Shaping a nanobody against a bacterial YgiT-type zinc finger

The starting design is a 118-residue nanobody that sits against the strands and neighbouring loops of its target, a bacterial YgiT-type zinc finger. All structures and binding outcomes here are computed, not measured.

Target sequence: MKCLICQQGETKQGKVTVPLEREGVILIFKNVPAEVCENCGEYYLSEQTTDLLLEQAENAIAHGTQLEVRQFAA

Starting binder sequence: QVQLQESGGGLVQAGGSLRLSCTTSGFTEGLQSLSWFRQAPGEEREFVGRIEVVTGPTRYADSVKGRFTISRDNAKNTFYLQMNSLKTEDTAVYYCAARYLAELGPYWGQGTQVTVSS

Predicted starting complex, target first:
Amino acid sequence: MKCLICQQGETKQGKVTVPLEREGVILIFKNVPAEVCENCGEYYLSEQTTDLLLEQAENAIAHGTQLEVRQFAA
Amino acid sequence: QVQLQESGGGLVQAGGSLRLSCTTSGFTEGLQSLSWFRQAPGEEREFVGRIEVVTGPTRYADSVKGRFTISRDNAKNTFYLQMNSLKTEDTAVYYCAARYLAELGPYWGQGTQVTVSS
């Protein structure tokens, strides 16, 4: 699709690393499916992928995690 | 509501420097990146640079690499674009854009004019 940010690039399916900081906790999710702009590097997650990331972040915080690098699991 | 306000634009001689600010009015929790874009009259919007808020890395368009630097203040609600060695082709309206994980599109500021005279 046409990039919504730069309006000059096309997006392509790819994998990205998504860092999150929440409640002082840093989580880094590797291999997250995304549409990635070939021009500016902006990435776009589906609503389903975003919901899964946020749920996994809440679970990590509830278990006392302070810093974690994990693979994204759909 | 997230609102962004750019400031610091103006008229500057070629070879000069200018520092733009982008102030976020509201909370910054969940902020993934802050980007700078520019648009000259009759041109498409051009990516200038981005800072990844959580981890800190920056990236820049080739046309500004080595001349422009993005930074953040200690209060973490203001971001800066330091522009050095300015050229007439840097003349544009400069926008900041804030991107949050749970949002499809970024929040845009209203823009600040930068004019570089020879």

Numbering runs sequentially along each chain and follows no antibody scheme. In the binder's CDR1 loop, Q32 hydrogen-bonds to the backbone of target P19. V54 and T55 in CDR2 and L101 in CDR3 cover the target strand from P19 to E21, while binder R50 and R99 form salt bridges with target E42. The framework also takes part, with F37 against target I5 and C6, and F47 against target C40.

Problem: Do the replacements R99K and Y100F give the binder better predicted affinity than the starting design has?

Solution: Yes, predicted affinity is better, and both are kept. Lysine preserves the salt bridge to target E42 and the hydrogen bond to the Y43 backbone, but rests against target I5 and E42 instead of Y44. Binder position 100 makes no steady contact with either ring. The lysine may fit better, though this variant cannot separate the two changes.

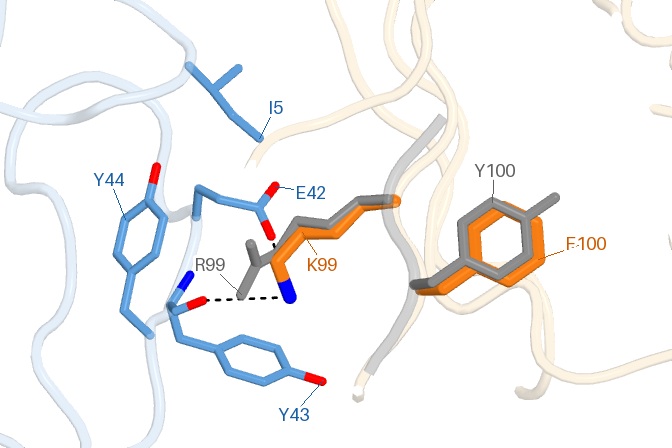
R99K and Y100F near target I5, E42, Y43 and Y44, with old side chains gray, new ones orange and target residues blue. Only one of the repeated predictions is pictured each time, with dashes for its possible hydrogen bonds; the text goes by what most predictions agree on, which may be fewer bonds.

Problem: After L101Y, how well is the binder expected to bind?

Solution: Probably less well than before, so leucine stays. L101 lies against target L20 and L45, whereas the tyrosine variant cannot be placed reliably. A larger ring with a polar tip may suit this hydrophobic patch poorly.

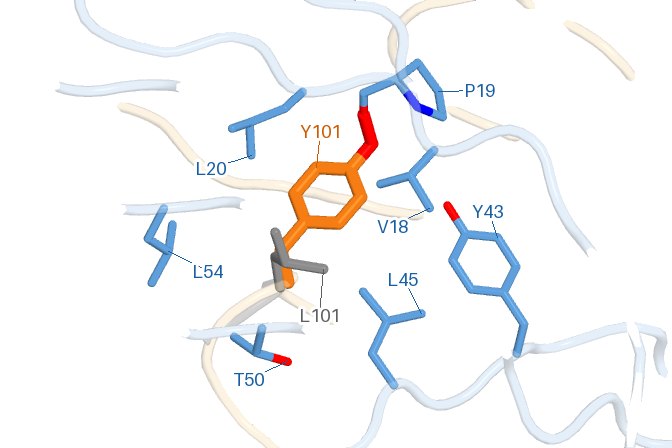
L101Y among target V18, L20, Y43 and L45.

Problem: How would predicted binding shift if the binder took on E52A and A102G?

Solution: It would probably strengthen, and both carry forward. Neither position has much contact with the target, before or after. Elsewhere, binder Q32 leaves the target P19 backbone to hydrogen-bond with target E42 and the Y43 backbone. Removing a negative charge or trimming side chains may allow this rearrangement, but neither replacement can be credited alone.

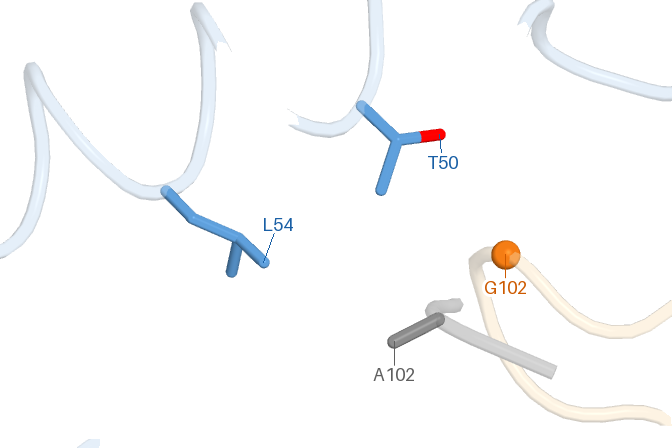
A102G beside target T50 and L54.

Problem: How does G30L alter the way the binder recognises the target?

Solution: Predicted recognition improves, making this the best design so far. Glycine offers no steady contact, while leucine reaches target L20 and L54, plausibly burying hydrophobic surface between strand and helix. Next door, binder E29 gains a salt bridge to target R22, although binder F47 loses contact with target C40.

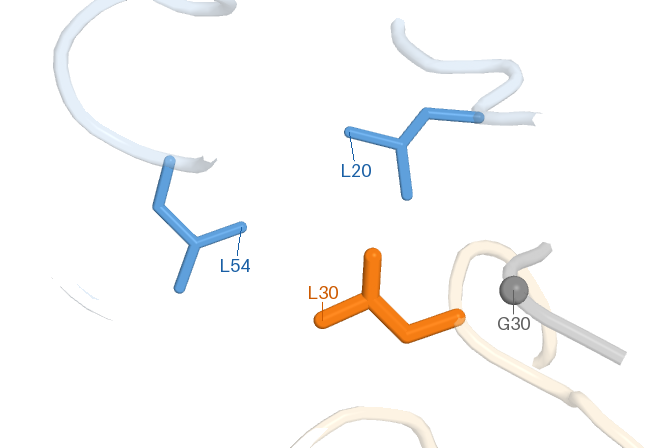
G30L beside target L20 and L54.

Problem: Do L30G and K99R give better predicted affinity than the best design so far has?

Solution: No, predicted affinity is far poorer, and neither is kept. Arginine retains the lysine's contacts and adds a salt bridge to target E42, which K99 lacks at this stage. Glycine, however, gives up the close fit against target L20 and L54, and that seems the likelier cause.

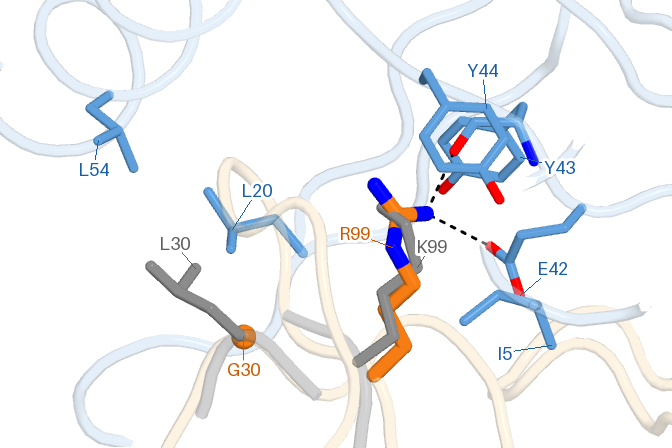
K99R and L30G with target I5, L20, E42, Y43, Y44 and L54.

Problem: After L101I, how well is the binder expected to bind?

Solution: Probably about as well as before, so L101 remains. Leucine now touches target V18 and L45, and isoleucine keeps only V18. The salt bridge from binder E29 to target R22 also goes. The site appears to tolerate a differently branched side chain of the same size.

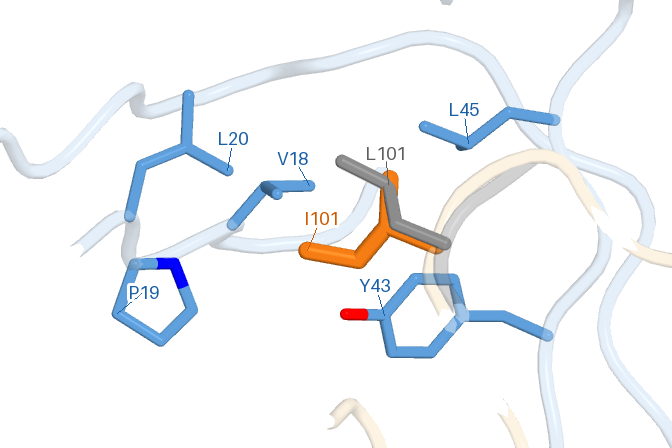
L101I near target V18, L20 and L45.

Problem: How would predicted binding shift with L30G and G102A?

Solution: It would likely weaken sharply, and the variant is dropped. Binder position 102 only grazes target T50 either way, while position 30 again loses its hold on target L20 and L54. Two large setbacks sharing L30G, together with the gain from G30L alone, point to the leucine as an anchor.

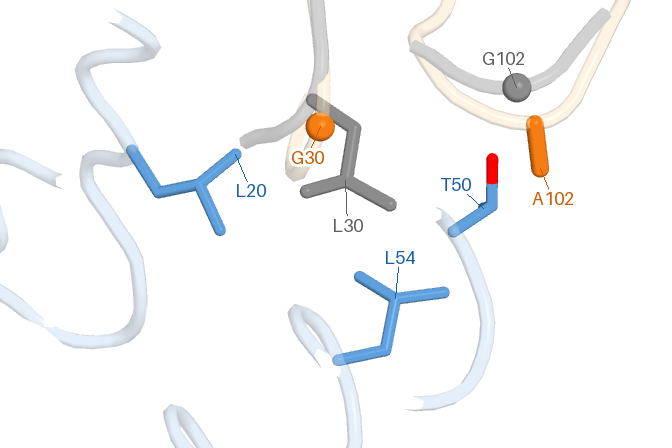
L30G and G102A with target L20, T50 and L54.

Problem: How do L101Y and L104W alter recognition of the target?

Solution: Predicted recognition becomes far worse, so both leucines stay. Tyrosine keeps target V18 and trades L45 for contact and a hydrogen bond with Y43. Tryptophan settles against target M1, L4 and Y44 and bonds to the L45 backbone. These added contacts do not explain the decline, though L101Y is also unfavorable alone.

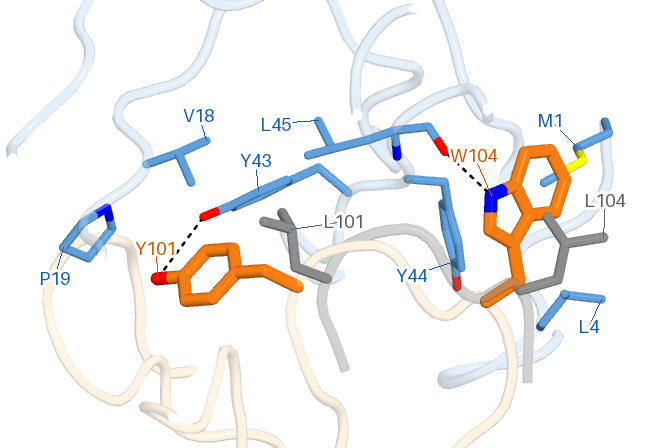
L101Y and L104W with target M1, L4, V18, Y43, Y44 and L45.

Problem: Do S33M and R59Y improve predicted affinity over the best design so far?

Solution: No, it is predicted to be much poorer, and both are discarded. Methionine touches target E42 but cannot supply serine's hydrogen bond, and binder R50 loses its salt bridge to E42, although K99 gains one. Y59 keeps contact with target N39 and C40. Disturbed polar pairing around E42 is a plausible cause.

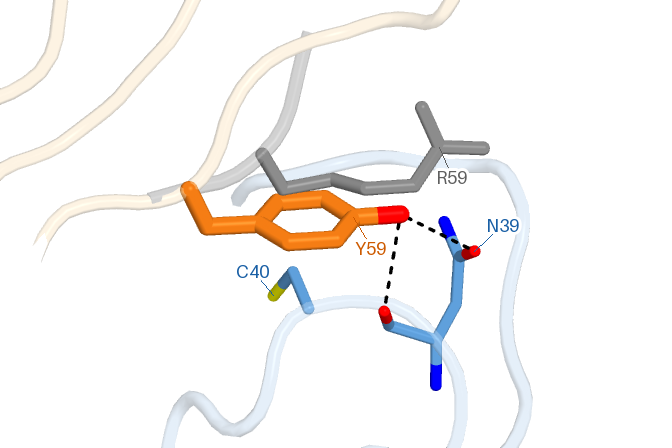
R59Y beside target N39 and C40.

Problem: After Q32Y, how well is the binder expected to bind?

Solution: Probably far less well, so glutamine stays. Q32 hydrogen-bonds to target E42 and the Y43 backbone while resting against Y43. With tyrosine, no dependable binding arrangement emerges. A rigid ring presumably cannot reproduce the bonds of the slender amide.

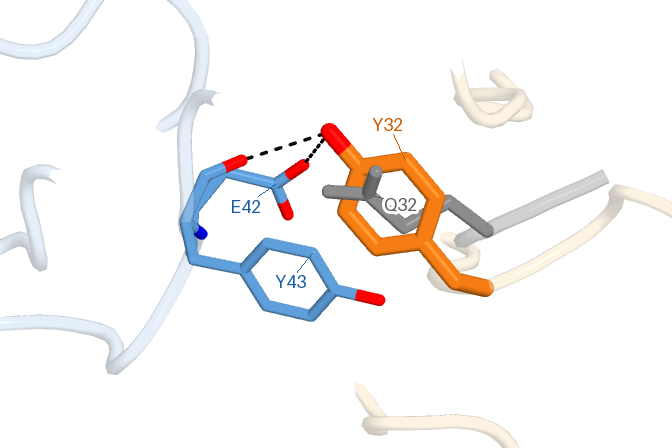
Q32Y beside target E42 and Y43.

Problem: How would predicted binding shift if the binder took on E29Q, S33H and P106W?

Solution: It would likely weaken, and none is kept. Q29 loses the salt bridge to target R22, H33 exchanges a hydrogen bond with target E42 for contact with Y43, and W106 loses proline's contact with target I5. The binder shifts position, gaining a backbone bond between its L31 and target E21 but breaking its Q32 hydrogen bonds. Any of these losses could contribute.

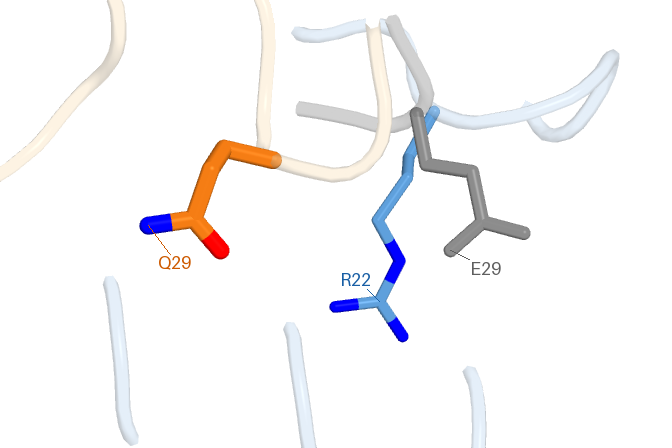
E29Q near target R22, with the old binder laid onto the new pose.

Problem: How do V54I, P57V and F100Y alter recognition?

Solution: Predicted recognition is essentially unchanged, and the best design so far stands. Isoleucine extends valine's contact with target P19 to L20. V57 loses proline's faint touch on target C40 and G41, and binder position 100 still has no steady partner. The changes may be minor or may cancel.

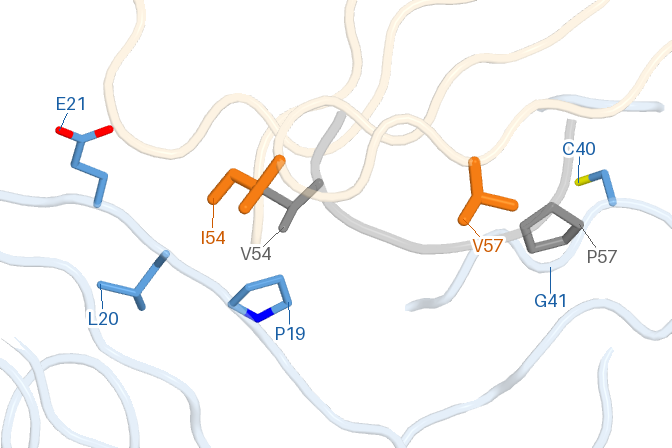
V54I and P57V with target P19, L20, E21, C40 and G41.

Problem: Do Q32A and K99V give the binder better predicted affinity?

Solution: No, predicted affinity is far poorer, and neither carries forward. Binder Q32 and K99 both reach target E42 and hydrogen-bond to the Y43 backbone. Short nonpolar side chains cannot make those bonds, which may be why this variant has no reliably modelled position on the target.

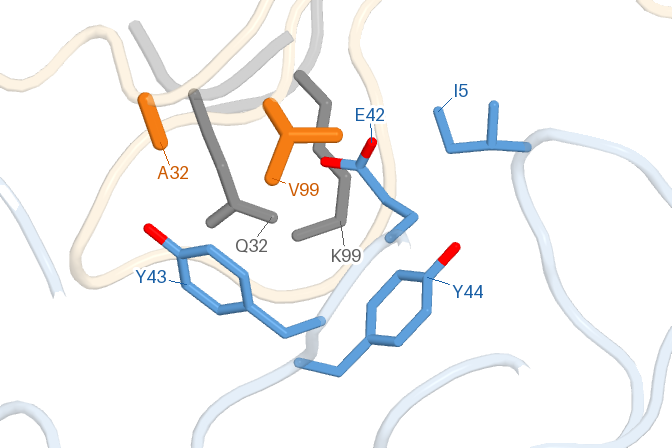
K99V and Q32A with target I5, E42, Y43 and Y44.

Problem: After R59V and L104F, how well is the binder expected to bind?

Solution: Probably about as well as before, so neither is adopted. Valine keeps contact with target C40 but loses the hydrogen bond to N39. Phenylalanine lies against target M1, L4 and Y44, which leucine only brushes. The gain may offset the loss, or neither may matter much.

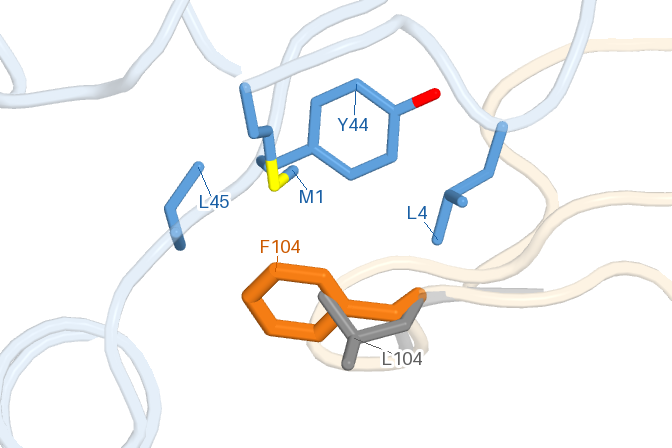
L104F near target M1, L4, Y44 and L45.

Problem: How would predicted binding shift with V54I, L101I and G105E?

Solution: It would probably strengthen, and all three are kept. I54 spreads from target P19 onto L20 and E21, I101 keeps target V18 and exchanges L45 for L20, and E105 just grazes target L4. Binder T55 also regains target P19. Since L101I alone and the earlier variant containing V54I are neutral, the isoleucines may work together to cover the strand, though a contribution from E105 is also possible.

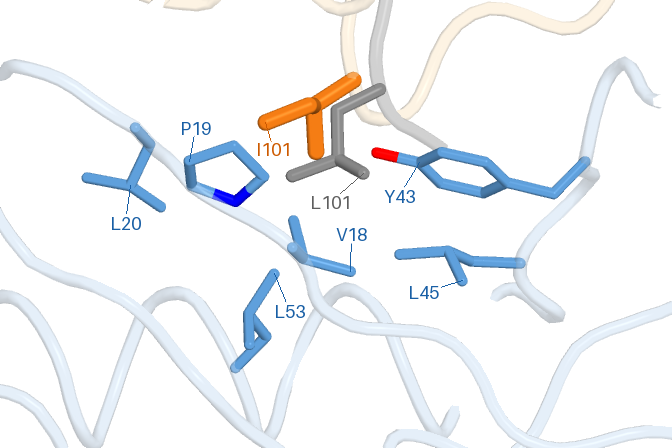
L101I among target V18, P19, L20 and L45.

Problem: How do E29D, I54L and G102A alter recognition?

Solution: Predicted recognition worsens, and the variant is set aside. D29 retains the contacts with target R22 and the E23 backbone, and A102, like glycine, only brushes target T50. L54 keeps target P19 but loses L20 and E21, suggesting that branching matters here, although the replacement is not isolated.

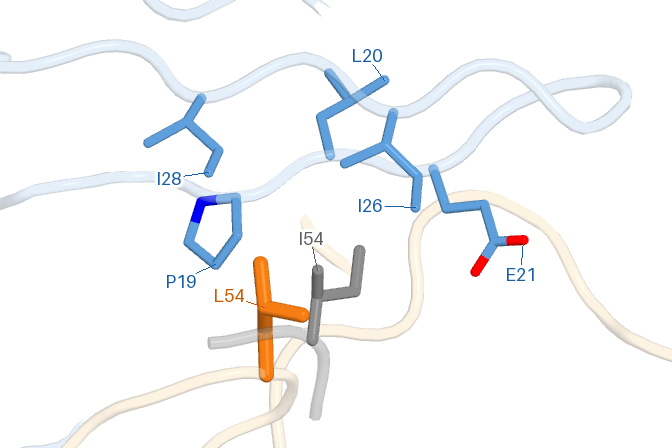
I54L beside target P19, L20 and E21.

Problem: Do G56L and I101L give better predicted affinity than the best design so far has?

Solution: No, predicted affinity is poorer, and neither is kept. Binder position 56 has no steady contact either way. L101 keeps target V18 but returns from L20 to L45, and binder I54 loses target L20 and E21. Thinner coverage of the strand may be responsible, or losing glycine may strain CDR2.

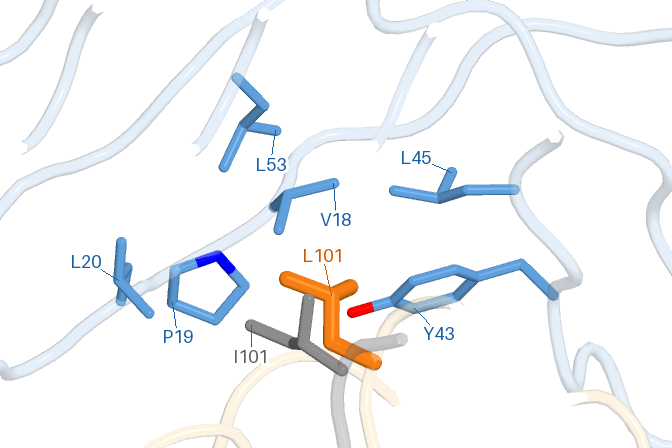
I101L among target V18, P19, L20 and L45.

The best design overall carries G30L, E52A, V54I, R99K, Y100F, L101I, A102G and G105E. It is predicted to bind far better than the starting design, with a confidently modelled interface.

Final binder sequence: QVQLQESGGGLVQAGGSLRLSCTTSGFTELLQSLSWFRQAPGEEREFVGRIAVITGPTRYADSVKGRFTISRDNAKNTFYLQMNSLKTEDTAVYYCAAKFIGELEPYWGQGTQVTVSS

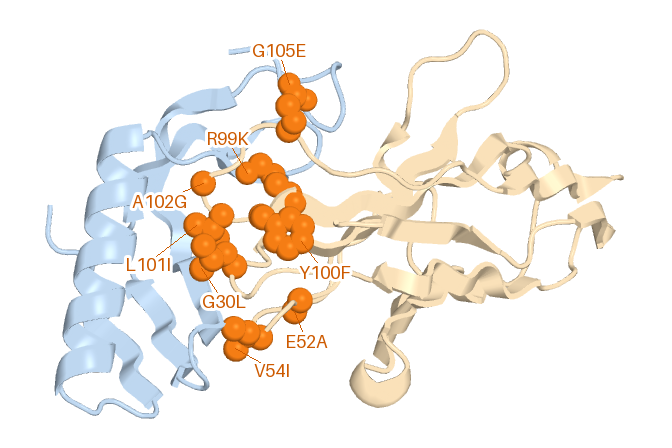
The whole final complex, with the target pale blue, the binder pale orange and side chains that differ from the start as orange spheres.

Against this target, the predictions favor a polar centre bordered by aliphatic side chains. At the centre, target E42 takes hydrogen bonds from binder Q32 and S33 and a salt bridge from R50, with the long K99 side chain alongside. Q32 also bonds to the target Y43 backbone. At the border, they favor leucine at binder position 30 against target L54, the clearest single gain, and isoleucines at 54 and 101, adopted together with E105, over the target strand from V18 to E21. Binder F37, P106 and W108 cover target I5, and the small residues A52 and G102 are favored as a pair.

The predictions disfavor glycine at binder position 30, tyrosine at 32 or 101, and variants that put bulk at 33 or strip the polar groups from 32 and 99. Extra aromatic contact at 104 brings no evident benefit in the combinations tried. What they favor is close hydrophobic coverage around target L20 that leaves the hydrogen bonds to target E42 intact.